A minibinder against a Pseudomonas phage ABA sandwich domain protein

The binder covers a largely hydrophobic surface, formed by two helices and a neighbouring strand and bordered by polar side chains, on the phage ABA sandwich domain-containing protein from Pseudomonas.

Target sequence: MMTDRELLELAAKAIGGECLEIDDPADRLGASFYGPNDWSSGHYWNPLVDDGDALRLAAATGLIVSCDGRGIEAKTVYGAIPSACAAESEYGPHDHMARIRRAIVRAAAEIGKAME

Starting binder, 67 residues: PSEEEYRRRVEELIREMRAMLEDDEVSERNKESVRIALEFVKQWLMDGVPYEDIVRDLRGFLDFIRS

The two are predicted to dock like this:
Amino acid sequence: MMTDRELLELAAKAIGGECLEIDDPADRLGASFYGPNDWSSGHYWNPLVDDGDALRLAAATGLIVSCDGRGIEAKTVYGAIPSACAAESEYGPHDHMARIRRAIVRAAAEIGKAME
Amino acid sequence: PSEEEYRRRVEELIREMRAMLEDDEVSERNKESVRIALEFVKQWLMDGVPYEDIVRDLRGFLDFIRS
């Protein structure tokens, strides 16, 4: 089971970024991404806790998100290479949006891992 | 701006995103991203997220994919 730090590092890799500081409240640095439109550049980046970061991560990696009230699934489109699929249980953490963010980050981390 | 003003802005952004799904000039990749954003909006509205926060996140998303 990967830690949140490991997940965030892999998810950043999936979109060409590098996370420098994650879950360190004393010294927070944003992830830096090479490209013209890094919304979190120079600022705190954590798609596990920020909906905007999660939505942009899903967009950048081409993920589809399905929510049906019983579970949440984030996955690559059919035929994508690399492919990824992650699901979060309806009975997990109480925060519904946190479950959506986690599914997105876990799927993006699978993509980042495949790029290693 | 009032809460009613932010609500109207959310409705406008939803209409804009739905129009993007029918616009042949919008790439299929961006259409998939818009479908995800619409799913987020659905969940945000169901969860009672303040309209101001929804507007901020949707503006950020749209600026990101249009850049």

The binder's second helix lies across target L55, reaching from I64 on the strand to H96 and M97, while its third helix covers the area around target R56 and A59. All structures and effects on binding here are computed with a model, not measured. Each mutant is compared with the parent, meaning the best design so far.

1. F40W is predicted to diminish binding. The parent's phenylalanine, in the middle of helix 2, nestles among target L55, M97 and I100. The mutant cannot be placed reliably, so its contacts are unknown, but an indole may be too big for this hydrophobic recess.

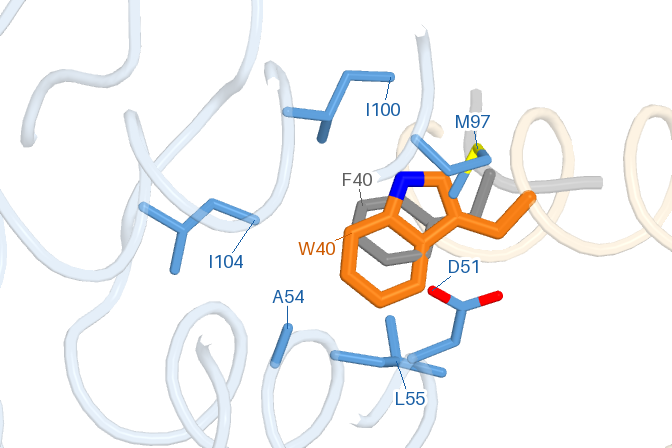
F40W near target L55, M97 and I100, with the old side chain gray, the new one orange and target residues blue. In every panel, a dashed line is a polar contact in that particular model; some don't hold up in repeat predictions, and the text doesn't count them.

2. With W44Y, computed binding goes down. One turn along helix 2, the tryptophan rests against target D51 and hydrogen bonds to it. Tyrosine also offers a ring and a donor, but perhaps in the wrong geometry; the mutant's pose is too uncertain to tell.

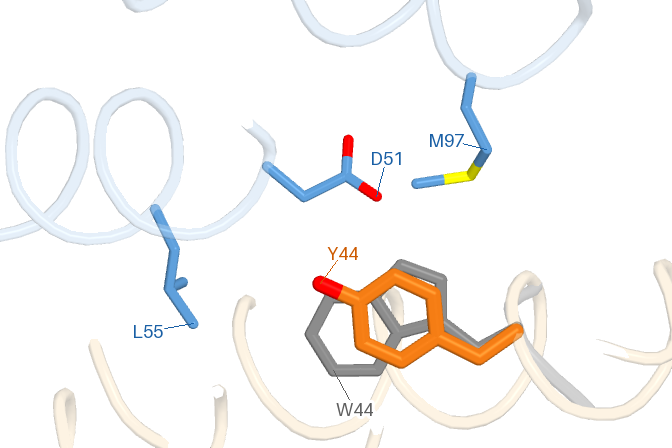
W44Y laid onto the parent's pose, with target D51, L55 and M97.

3. F64I is predicted to be harmless but no better, so the parent stays. On helix 3, isoleucine keeps the ring's contacts with target W39, R56, A59 and A60 and loses N37. Elsewhere, binder S33 leaves target A59 and binder I36 leaves target L55. Binder D57 gains a salt bridge to target R56 and touches G52, but also nears the like charge of D50. These changes may simply cancel.

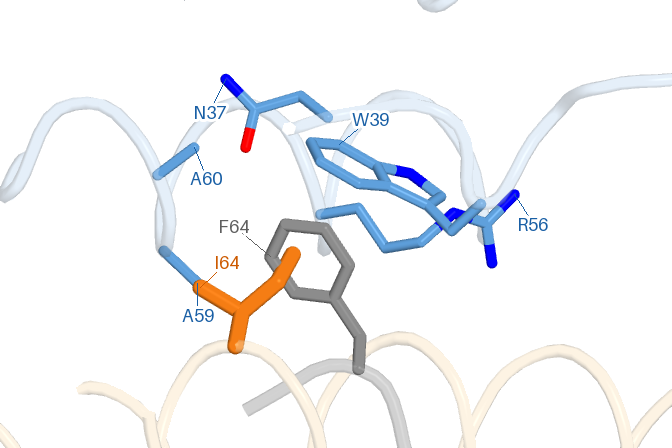
F64I beside target N37, W39, R56, A59 and A60.

4. The W44K mutant is expected to be a weaker binder. Lysine could in principle pair with target D51, the tryptophan's partner, yet no dependable pose emerges. A flexible charged chain is probably a poor substitute for a broad, rigid ring.

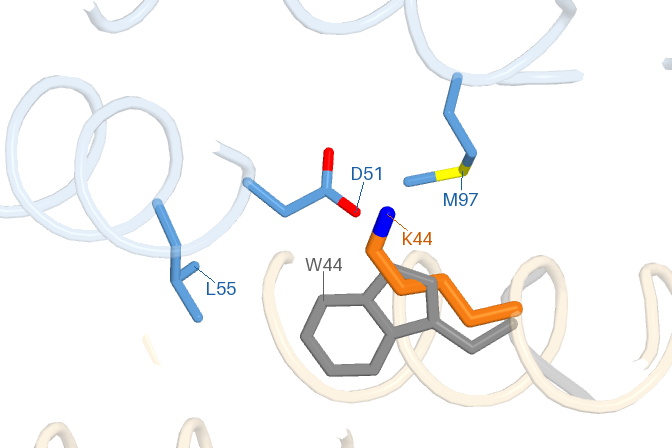
W44K superimposed on the parent's pose, with target D51, L55 and M97.

5. D47F is predicted to be harmful. The aspartate, at the end of helix 2, only grazes target M97. A phenyl ring might seem a good neighbour for methionine, but the mutant's placement is uncertain and the contacts do not explain the loss.

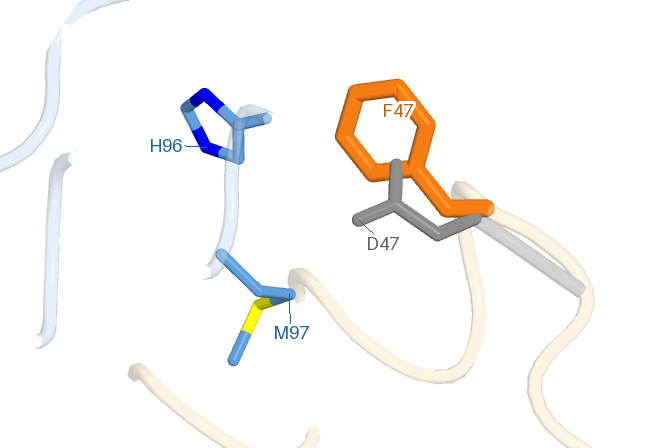
D47F laid onto the parent's pose, near target H96 and M97.

6. Q43H is predicted to boost binding, and this mutant becomes the parent. Glutamine and histidine both lie against target H96 and M97 from helix 2. With the partners unchanged, the gain may come from a flat, less flexible side chain fitting them better.

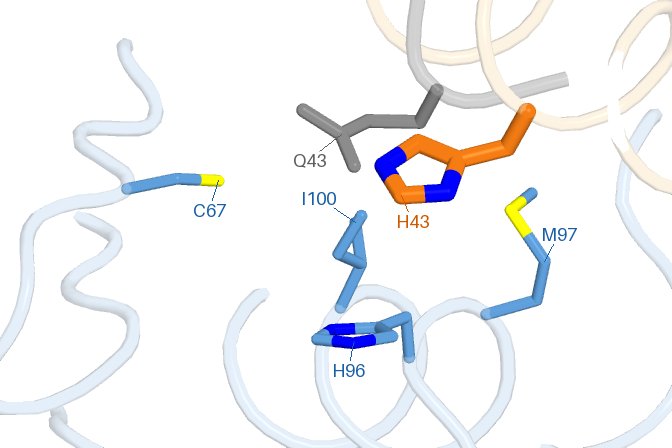
Q43H with target C67, H96, M97 and I100.

7. Computed binding goes down sharply with A37W. The alanine's methyl group on helix 2 sits directly against target L55. There is presumably no room for tryptophan where the chains approach so closely, and the mutant has no well-defined binding mode.

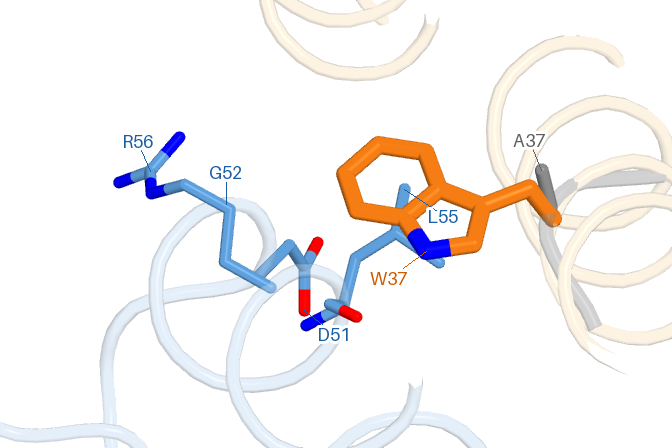
A37W overlaid on the parent's pose, with target D51, G52, L55 and R56.

8. The F61L mutant is predicted to bind much more weakly. The parent's ring reaches target L55 from helix 3, whereas the mutant cannot be positioned with confidence. Leucine is hydrophobic too, which suggests that the ring's reach or shape matters.

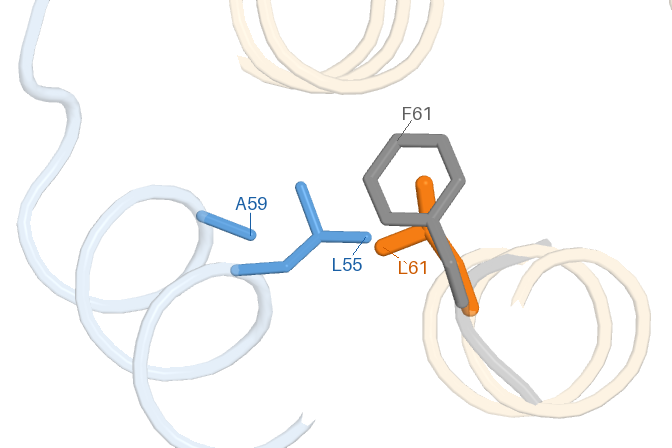
F61L next to target L55 and A59.

9. I65M is predicted to diminish binding. This isoleucine, near the end of helix 3, hardly meets target A59, and the mutant's pose is unreliable. So slight a contact does not account for the result.

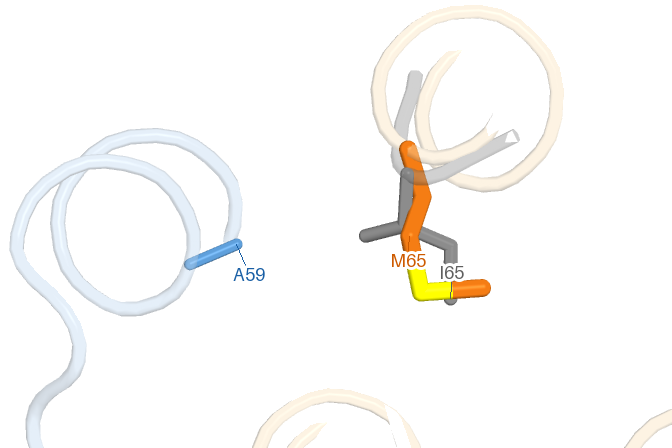
I65M beside target A59.

10. W44K, now on the parent carrying H43, is again predicted to be harmful. The tryptophan's packing and hydrogen bond with target D51 give way to an uncertain pose, so the neighbouring histidine does not appear to make the indole dispensable.

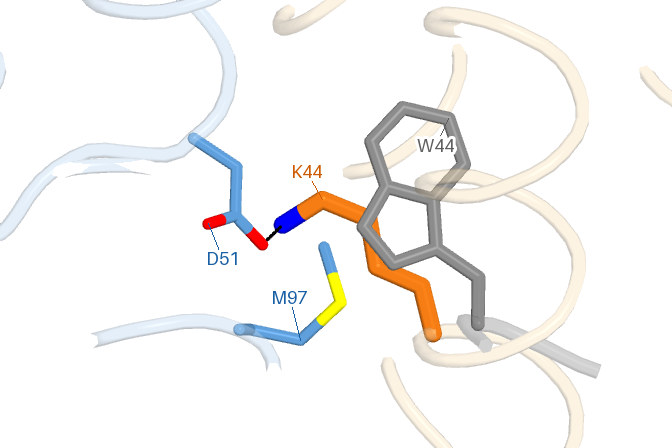
W44K with target D51 and M97.

11. S33L is expected to make a far weaker binder. The serine on helix 2 tucks against target A59, and leucine yields no trustworthy complex. As at binder position 37, added bulk probably holds the helix away from the surface.

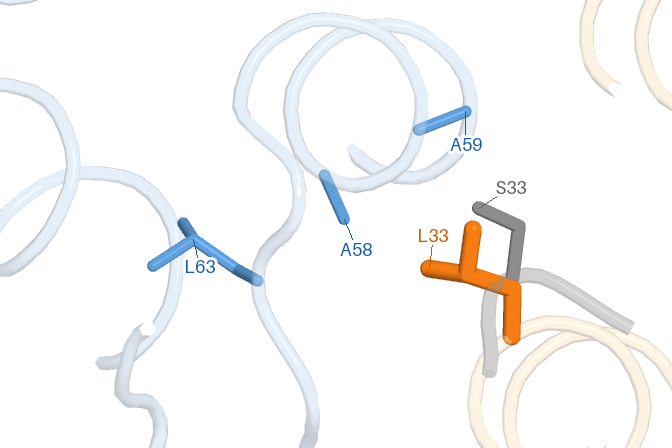
S33L near target A58, A59 and L63.

12. With E32D, computed binding goes up greatly, and the mutation is carried forward. The parent's glutamate, early in helix 2, touches target I64 and V77; aspartate touches only I64. The charge is the same, so the benefit may lie in a shorter chain keeping its carboxylate away from the nonpolar V77.

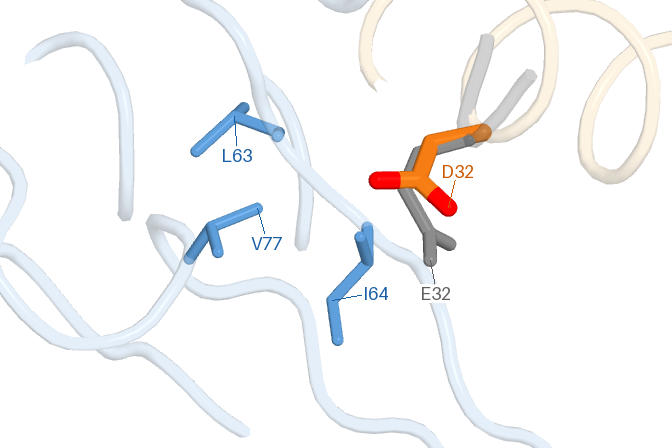
E32D with target L63, I64 and V77.

13. F61R is predicted to be very harmful. It replaces the ring lying on target L55 with a charged side chain, and the mutant's position is left unresolved. Burying a guanidinium group against leucine would be costly, and together with F61L this points to a preference for a large nonpolar ring.

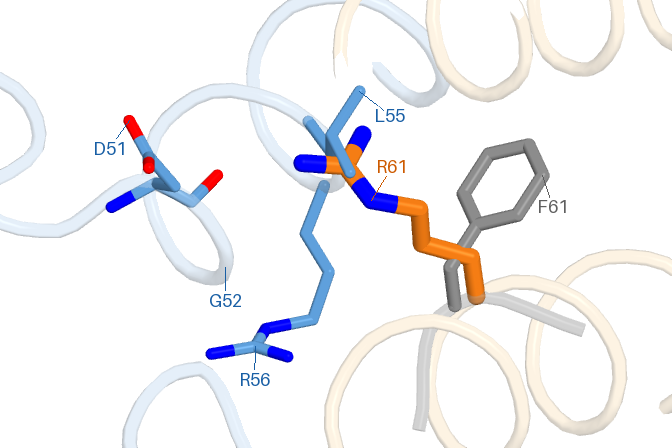
F61R laid onto the parent's pose, with target D51, G52, L55 and R56.

14. H43S is predicted to diminish binding severely. In the current parent, the histidine hydrogen bonds to target H96 and leans on both H96 and M97. Serine keeps only M97, and binder E39 also loses touch with target C67. Serine seems too short to span this site.

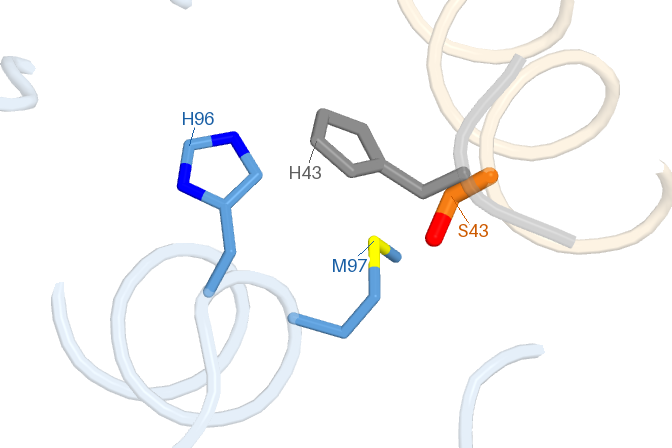
H43S beside target H96 and M97.

15. The D32M mutant is predicted to bind far more weakly. Methionine keeps target I64 and restores the contact with V77, while binder R29 comes off target G62. Both glutamate and methionine reach V77 and fare much worse than aspartate, so length, beyond any effect of charge, is the likely problem.

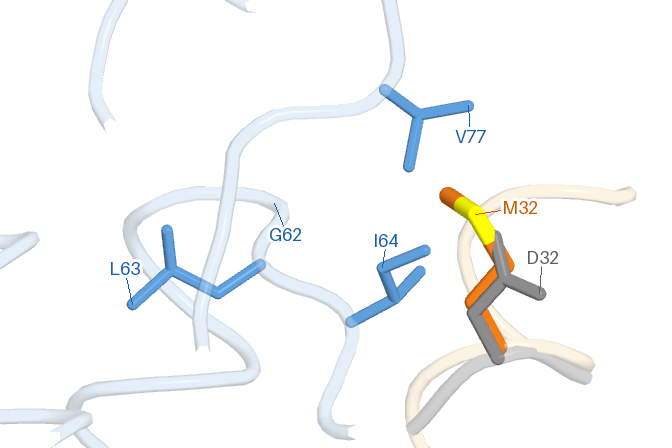
D32M with target G62, L63, I64 and V77.

16. H43M leaves computed binding about the same, and histidine is retained. Methionine still lies against target H96 and M97 but makes no hydrogen bond, and binder F64 loses target W39. Set beside serine and glutamine, this suggests that good packing here matters more than the ability to hydrogen bond.

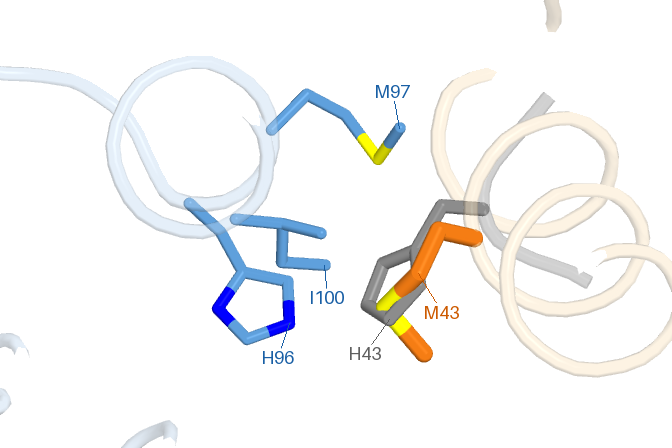
H43M near target H96, M97 and I100.

17. The I36V mutant is predicted to bind more tightly and becomes the parent. On helix 2, valine keeps isoleucine's contacts with target L55, I64 and V65. Binder H43 now reaches target I100, although binder R29 loses target G62. Trimming a methyl group may let the helix settle more comfortably.

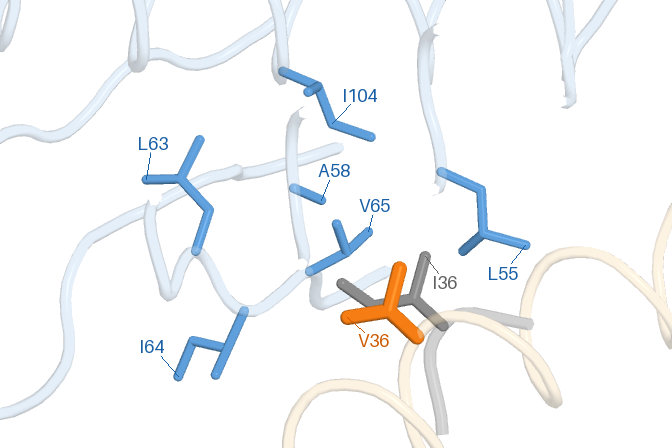
I36V among target L55, A58, L63, I64, V65 and I104.

18. Computed binding goes down steeply with F40Y. The parent's ring is by now enclosed by target D51, A54, L55, M97, I100 and I104. The mutant gives no convincing pose, but its hydroxyl would probably be crowded and poorly solvated there. Like F40W, this suggests a pocket with little spare room.

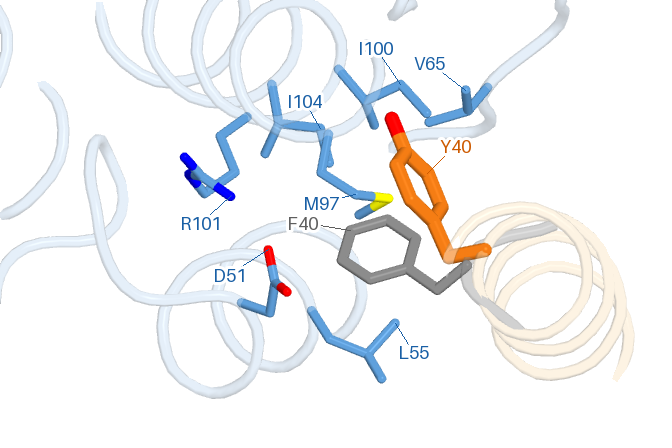
F40Y overlaid on the parent's pose, with target L55, V65, M97, I100 and I104.

19. I65F is expected to give a much weaker binder. Phenylalanine, like isoleucine, only brushes target A59, so the contacts offer no explanation. Since methionine also does worse, the branched isoleucine may help the binder's own helices pack.

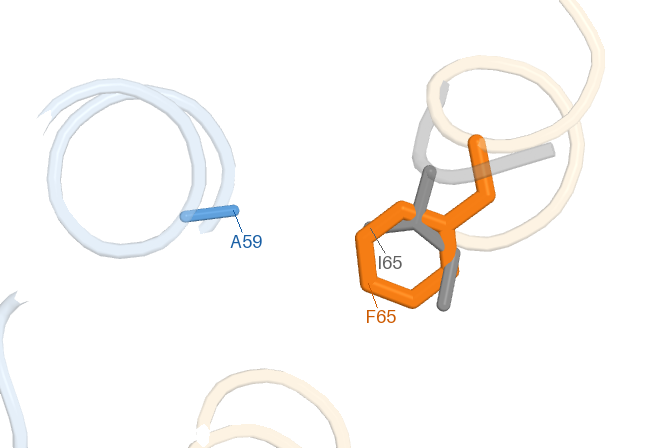
I65F next to target A59.

The best design is mutant 17, which carries E32D, I36V and Q43H. It is predicted to bind far more tightly than the start, and its interface is modelled with confidence.

Final sequence: PSEEEYRRRVEELIREMRAMLEDDEVSERNKDSVRVALEFVKHWLMDGVPYEDIVRDLRGFLDFIRS

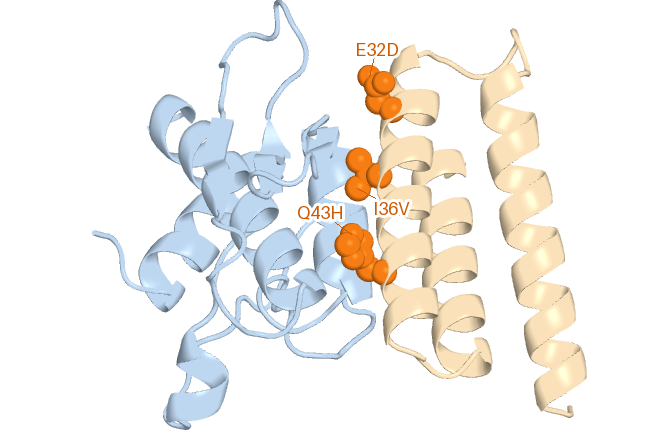
The final complex, with the target pale blue, the binder pale orange and the side chains changed by E32D, I36V and Q43H as orange spheres.

The predictions favor a binder that surrounds target L55 with closely fitted nonpolar side chains. That means phenylalanine at binder position 40, in the pocket lined by target M97, I100 and I104, and phenylalanine at 61, with tryptophan at 44 to cover and hydrogen bond to target D51. Where helix 2 runs close to the target, they favor short side chains: aspartate at 32, serine at 33, valine at 36 and alanine at 37.

Binder position 43 does best with histidine or methionine lying against target H96 and M97. Position 64 accepts phenylalanine or isoleucine, and 65 is best left as isoleucine despite its marginal contact. The changes to avoid, by these predictions, are extra bulk at 32, 33, 37 or 40, serine at 43, tyrosine or lysine at 44, phenylalanine at 47 and loss of the ring at 61.